# Substitutions in a minibinder against a DinB family protein

The target is a DinB family protein from Balneolaceae.

Target sequence: MKDFEVTQEQVQSLVDDARYLEDEAEALTYLIEQVPYAEVPSGGMSILQKLALIDHAQHRYYRPLIEKIFANARPLKIQDIEHYRDSFDFPDDEKDVQKVLRKIIKHRAALLSLFDRIPLIDWEREVIDPENNSITLYQFARNMIQEERRLLKEIADLVLIYQNNKQANREANAKAKKRNNREE

Starting binder sequence: MTEEERERAEREAQIYPLLEEFIEDVFSDSDDDDDDEELSEEELKKKRKIIRKAARFFFLILE

The predicted pose of the binder on its target:
């Protein structure tokens, strides 16, 4: 019963959380050139691939499906739709990480514009999840945020790892140089 | 302290040095190497915004 009620405070929080991606992508435009963003970790995806996946999810899956909800009278059935991870084709011709970051920012701005047009009552519209449970449009959009936050955290973890390795290398080189100077 | 709490504390401790290094890069790294030490108020405001955004990104590690 209470799972279908969506408050204005919830919607505002969702919008605020969604807007953070613009800030995080902008920060990455400054950080990313110092990081081996194309390097594929064992058993995983590169930072570049994860960024492309975030954009694929918002641009080719969530935004079109949210728009479709308003174009059709029937609830969206997620089980009838290919998941964005399965439709994701790693864009070999999109090797420019700055272009991917610009796409993320542009497409997030478009998504936020869509959110702004959704009346409060319409955030309660029904979506049928993969387990055949009824959820709200609000929860569907919240799932998008949750999934992308996991990917962003993975990116941040990799950046931390790479920056720690860079710092360790600089300290080792500085110690080696200092030792060599003393020996002279 | 649990293993999880110790790991979180260690990760948190790693963020501040990286953020400090990023701040130094933002304020000291210039493409033209011409150090005009007098930044306009507009440039300072822009740089502080970038730093706040980077901090938010780094703190994702703790989520």
């Amino acid at each position: 019963m209470k799972d279908f009620e969506v408050t204005q405070e919830q919607v505002q929080s969702l919008v605020d959380d969604a807007r953070y991606l613009e800030d995080e992508a902008e920060a990455l435009t400054y950080l990313i050139e110092q990081v081996p963003y194309a390097e594929v970790p064992s058993g995983g995806m590169s930072i570049l691939q994860k960024l492309a996946l975030i954009d694929h999810a918002q641009h080719r899956y969530y935004r079109p499906l949210i728009e479709k909800i308003f174009a059709n009278a029937r609830p969206l059935k997620i089980q009838d739709i290919e998941h964005y991870r399965d439709s994701f084709d790693f864009p070999d011709d999109e090797k420019d990480v700055q272009k991917v970051l610009r796409k993320i920012i542009k497409h997030r701005a478009a998504l936020l514009s869509l959110f702004d047009r959704i009346p409060l009552i319409d955030w309660e519209r029904e979506v049928i999840d993969p387990e055949n449970n009824s959820i709200t449009l609000y929860q569907f959009a919240r799932n998008m945020i949750q999934e992308e936050r996991r990917l962003l955290k993975e990116i941040a973890d990799l950046v931390l790892i790479y920056q720690n390795n860079k710092q360790a290398n600089r300290e080792a080189n500085a110690k080696a140089k200092k030792r060599n100077n003393r020996e002279e | 302290m649990t293993e999880e709490e110790r790991e979180r504390a260690e990760r948190e401790a790693q963020i501040y040095p990286l953020l400090e290094e990023f701040i130094e890069d933002v304020f000291s790294d210039s493409d033209d190497d011409d150090d005009d030490e007098e930044l306009s108020e507009e440039e300072l405001k822009k740089k502080r915004k970038i730093i706040r955004k980077a901090a938010r990104f780094f703190f994702l590690i703790l989520e």

Nothing here has been tested experimentally: the structures, and every change in binding, are a model's predictions.

## L to V at position 18

Substituting L to V at position 18, in the binder's first helix, makes the modelled interaction much stronger. Both side chains rest against the target's L160 and Q163, so the differences lie around them. The binder's I15 now reaches target L160, and in its second helix A54 meets target L31 and F58 meets target V159. Binder Q14 gives up its contact with L160 and its hydrogen bond to target N164.

Valine is shorter than leucine, and a plausible reading is that it lets both helices settle more closely onto the target's hydrophobic surface. This variant becomes the parent, the design on which further substitutions are made.

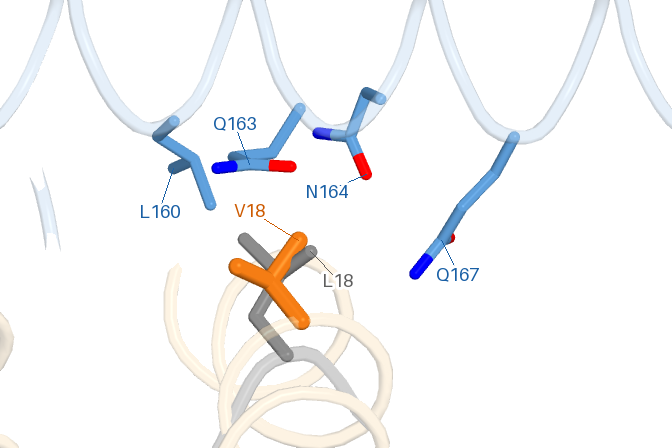
L to V at binder position 18 near target L160, Q163, N164 and Q167, with the old side chain in gray, the new one in orange and the target's residues in blue. These views use one predicted model apiece and draw its polar contacts as dashes; only those that persist from model to model count as bonds in the text.

## P to R at position 17

With P to R at position 17, also in the first helix, predicted affinity is higher. Proline and arginine each only graze the target's Q167, so the contacts do not account for the gain. Proline lacks the amide hydrogen needed for regular helical hydrogen bonding, whereas arginine is readily accommodated in a helix. The benefit may therefore come from a better-formed binder helix. R17 joins V18 in the parent.

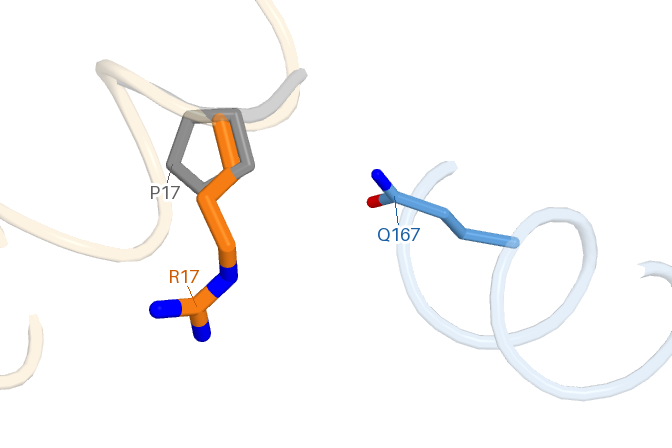
P to R at binder position 17, shown with target Q167.

## I to V at position 15

The variant with I to V at position 15 is a poorer predicted binder. From the first helix, isoleucine lies against the target's L160, while valine, one carbon smaller, scarcely reaches it. The binder's F58 also loses L160, and its A54 loses target L31. New contacts from binder Q14 to target L160 and from binder K53 to target E26 apparently do not compensate. The extra length of isoleucine seems to help hold the hydrophobic group around L160 together, and the parent keeps I15.

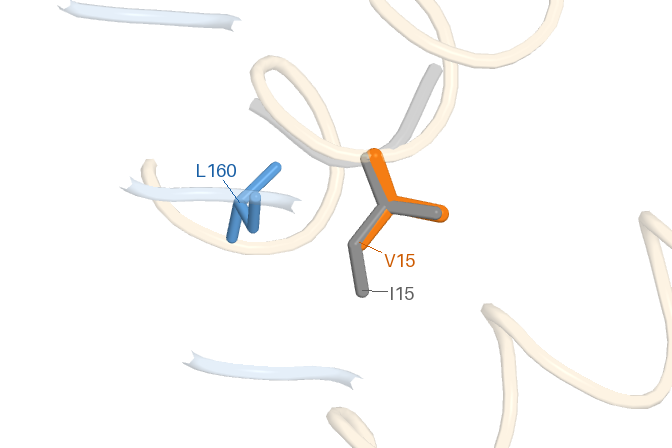
I to V at binder position 15, shown with target L160.

## F to V at position 57

Changing F to V at position 57, in the second helix, weakens the modelled interaction. The phenylalanine ring spans the target's E24, L28, L31, I155 and A156, linking helical segments that are far apart in sequence. Valine retains only E24 and L31, although binder Q14 picks up target L160. A small branched side chain probably leaves much of this largely nonpolar site unfilled. F57 stays.

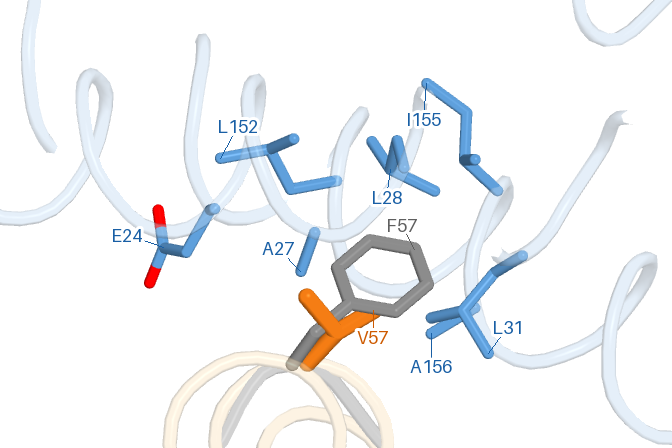
F to V at binder position 57, among target E24, A27, L28, L31, L152, I155 and A156.

## D to R at position 25

Predicted affinity is essentially unchanged by D to R at position 25. The aspartate, in the first helix, has no persistent partner on the target. Arginine brings a positive charge near the target's K166, which is also positive. Any repulsion appears to cost little, perhaps because both flexible side chains can turn toward solvent. The substitution is not carried forward.

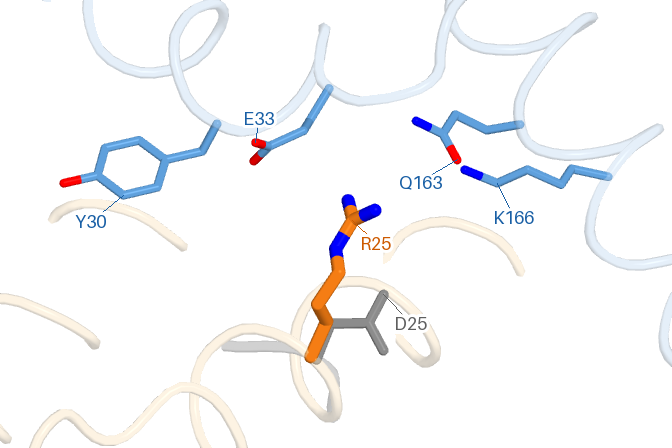
D to R at binder position 25, with target Y30, E33, Q163 and K166.

## I to Y at position 50

The variant with I to Y at position 50 is expected to be a much weaker binder. Isoleucine, in the second helix, sits against the target's E26 and Y30, and tyrosine keeps only Y30. One turn along the helix, binder A54 loses target L31, while in the first helix Q14 gains target L160. The long, rigid ring may fit poorly where a compact aliphatic group lay, easing this part of the helix away from the target. The parent retains I50.

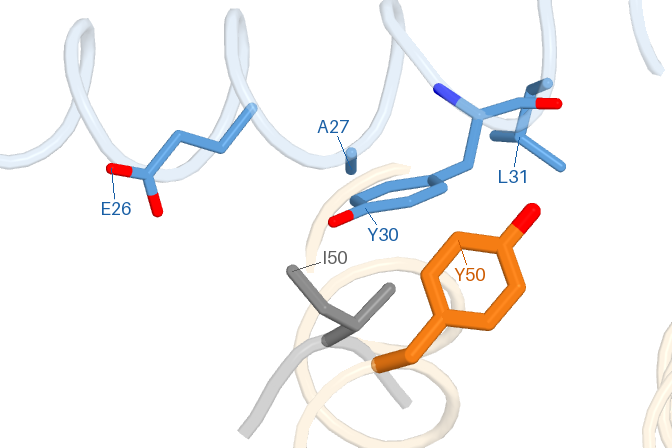
I to Y at binder position 50, beside target E26, A27, Y30 and L31.

## F to L at position 58

With F to L at position 58, the design ranks about level with the parent. Phenylalanine extends from the second helix to the target's L31, V159 and L160. Leucine contacts only L31, and binder Q14 comes to lie against L160. The lost contacts carry no evident penalty, which suggests that leucine supplies enough hydrophobic bulk here without an aromatic ring. As there is no gain either, F58 remains.

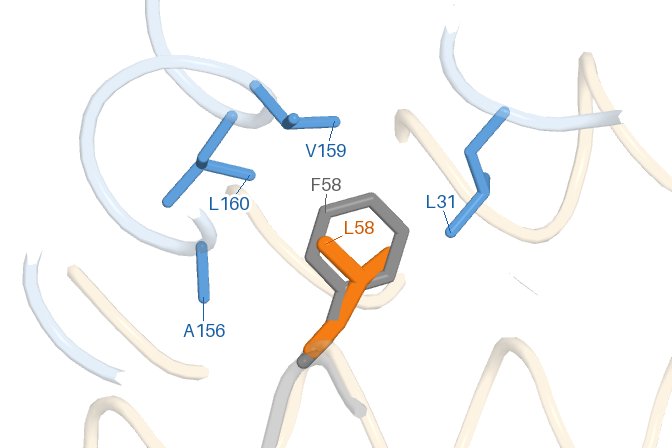
F to L at binder position 58, with target L31, A156, V159 and L160.

## E to D at position 21

Substituting E to D at position 21 leaves the modelled interaction about as strong as before. Both acidic residues form a salt bridge from the first helix to the target's R170. The long arginine side chain can presumably adjust to a partner that is one methylene shorter. The parent keeps E21.

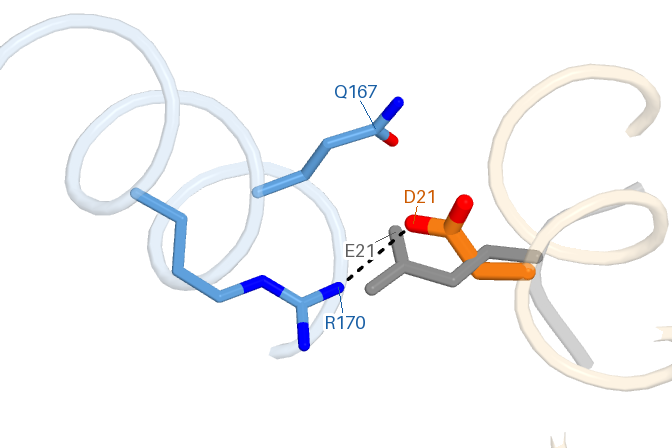
E to D at binder position 21, shown with target Q167 and R170.

## I to A at position 15

Predicted affinity is far lower with I to A at position 15. Isoleucine contacts the target's L160, but the alanine variant cannot be placed on the target with any confidence, so its contacts cannot be interpreted. The result does extend the trend seen with valine: the more of this side chain is removed, the worse the design fares. Hydrophobic bulk at this position probably helps seat the binder, and I15 is retained.

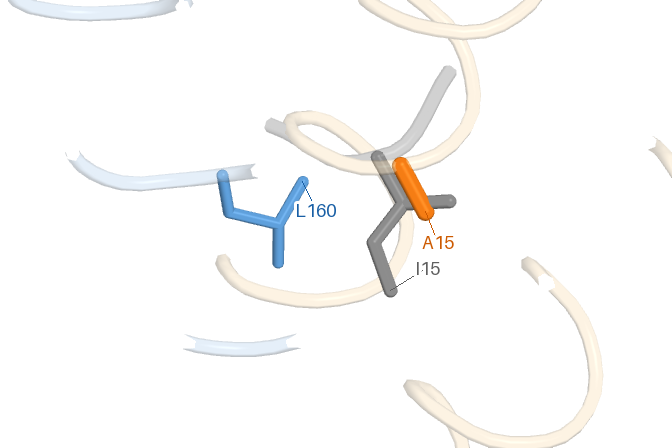
I to A at binder position 15, shown with target L160.

## I to L at position 61

The variant with I to L at position 61 is neither a better nor a poorer predicted binder. Isoleucine, near the end of the second helix, touches the target's A156, D157 and L160. Leucine keeps these and adds target K153, but the binder's terminal E63 loses its backbone hydrogen bond to that lysine. The changes may offset one another, or the site may simply accept either shape of a similarly sized hydrophobic residue. I61 stays in the parent.

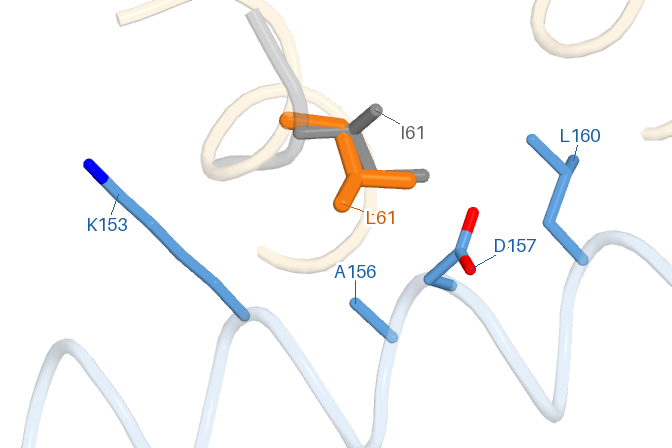
I to L at binder position 61, near target K153, A156, D157 and L160.

## K to G at position 53

With K to G at position 53, in the second helix, the design is expected to be a stronger binder. Lysine lies against the target's D23 and forms salt bridges with both D23 and E26. Glycine has no side chain and makes only glancing contact with target D23, E24 and A27.

Its neighbours respond. The binder's K49 takes over the contact and salt bridge with D23, and its R56 comes against target E24. Meanwhile binder A54 loses target L31, and binder E63 loses its salt bridge to target R149. Glycine usually destabilizes helices, so the gain may reflect relief of crowding, which would let the helix sit differently while another lysine pairs with the acidic patch. G53 is carried forward with R17 and V18.

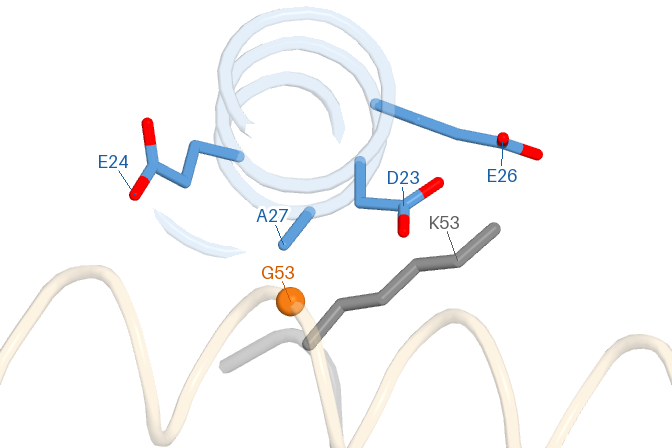
K to G at binder position 53, facing target D23, E24, E26 and A27.

## D to R at position 25, alongside G53

On the parent carrying G53, D to R at position 25 again makes little difference to predicted affinity. Aspartate still has no lasting target contact, and arginine now lies near the like charge of the target's R170. In both backgrounds the reversal of charge yields no favourable pairing and no clear penalty, as would be expected of a peripheral position. D25 is kept.

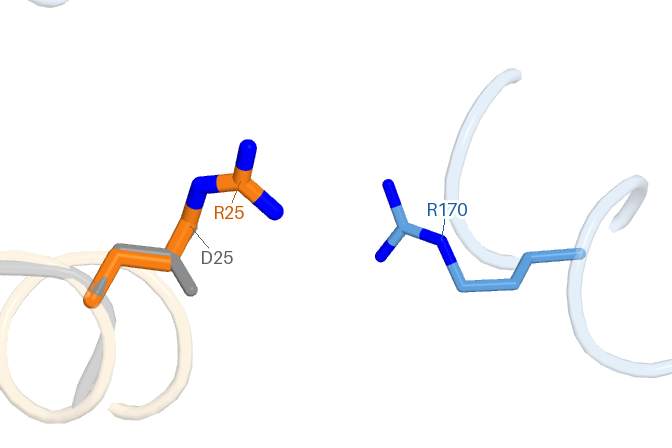
D to R at binder position 25, shown with target R170.

## F to V at position 58

The modelled interaction becomes much weaker with F to V at position 58. Where phenylalanine reaches the target's L31, V159 and L160, valine holds no stable contact. The losses spread along the binder: I15 leaves target L160, R11 loses its salt bridge to target D157, and E63 loses its backbone hydrogen bond to target K153. A new hydrogen bond from binder D25 to target Q34 and a salt bridge from binder R56 to target E24 do not make up for them.

Leucine was tolerated here, albeit on an earlier parent. Together the results suggest that the position needs a hydrophobic side chain long enough to reach at least L31. F58 is retained.

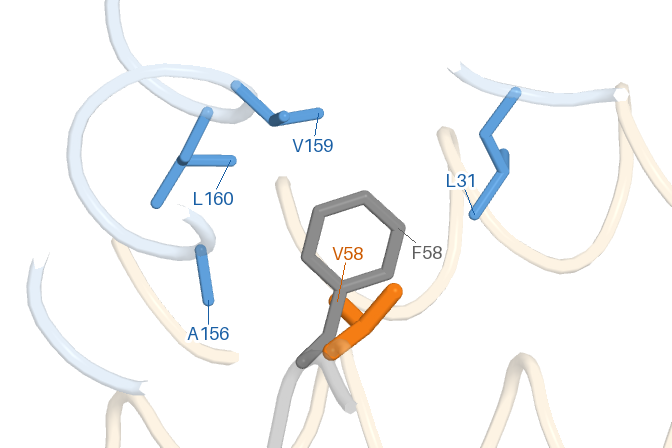
F to V at binder position 58, with target L31, A156, V159 and L160.

## L to F at position 60

The variant with L to F at position 60 ranks lower than the parent. Leucine, late in the second helix, nestles against the target's R149, L152 and K153. Phenylalanine keeps the two basic residues but loses L152, the hydrophobic member of the group. Elsewhere, binder E21 gains contact with target Q167, and binder R56 forms a salt bridge with target E24. The flat ring probably cannot reach in to L152 as leucine does, and L60 stays.

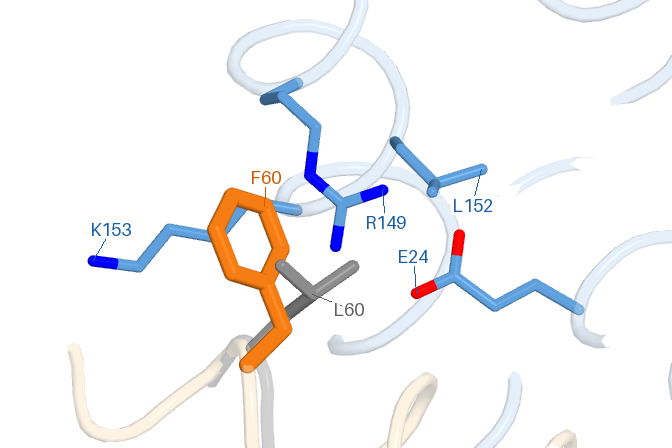
L to F at binder position 60, with target E24, R149, L152 and K153.

## K to R at position 46

Changing K to R at position 46, in the second helix, has no appreciable effect on predicted affinity. Lysine only brushes the target's E26 and Y30, whereas arginine forms a hydrogen bond to Y30. At the edge of the interface, such a bond may be worth little more than the bonds to water it replaces. The substitution is not adopted.

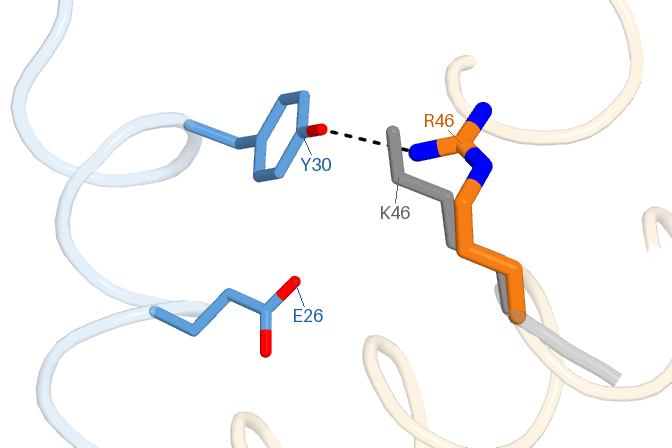
K to R at binder position 46, near target E26 and Y30.

## The final design

The best design combines P to R at position 17, L to V at position 18 and K to G at position 53. It is expected to be a much stronger binder than the starting design, and its interface is predicted with confidence.

Final binder sequence: MTEEERERAEREAQIYRVLEEFIEDVFSDSDDDDDDEELSEEELKKKRKIIRGAARFFFLILE

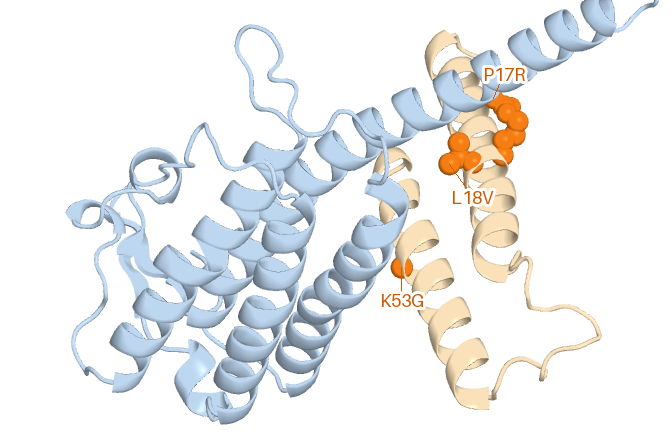
The whole final complex, with the target in pale blue, the binder in pale orange and the side chains that differ from the start as orange spheres.

## What the predictions favor against this target

The predictions favor a closely fitted hydrophobic centre. The binder needs a large side chain such as phenylalanine at 57 to span target L28, L31, I155 and A156, and phenylalanine or leucine at 58 to reach target L31. Around target L160, the preferred binder residues are isoleucine at 15, the shorter valine at 18, and isoleucine or leucine at 61. On the flanks, aliphatic residues fare better than the aromatics tried: isoleucine at 50 against target Y30, and leucine at 60 against target L152.

Polar positions appear more forgiving. Either acidic residue at binder position 21 pairs with target R170, and the substitutions at 25 and 46 change little. Glycine is preferred to lysine at 53, with binder K49 pairing with target D23, and arginine is preferred to proline at 17. The changes to avoid, by these predictions, are shortening position 15, placing valine at 57 or 58, and introducing a bulky ring at 50 or 60.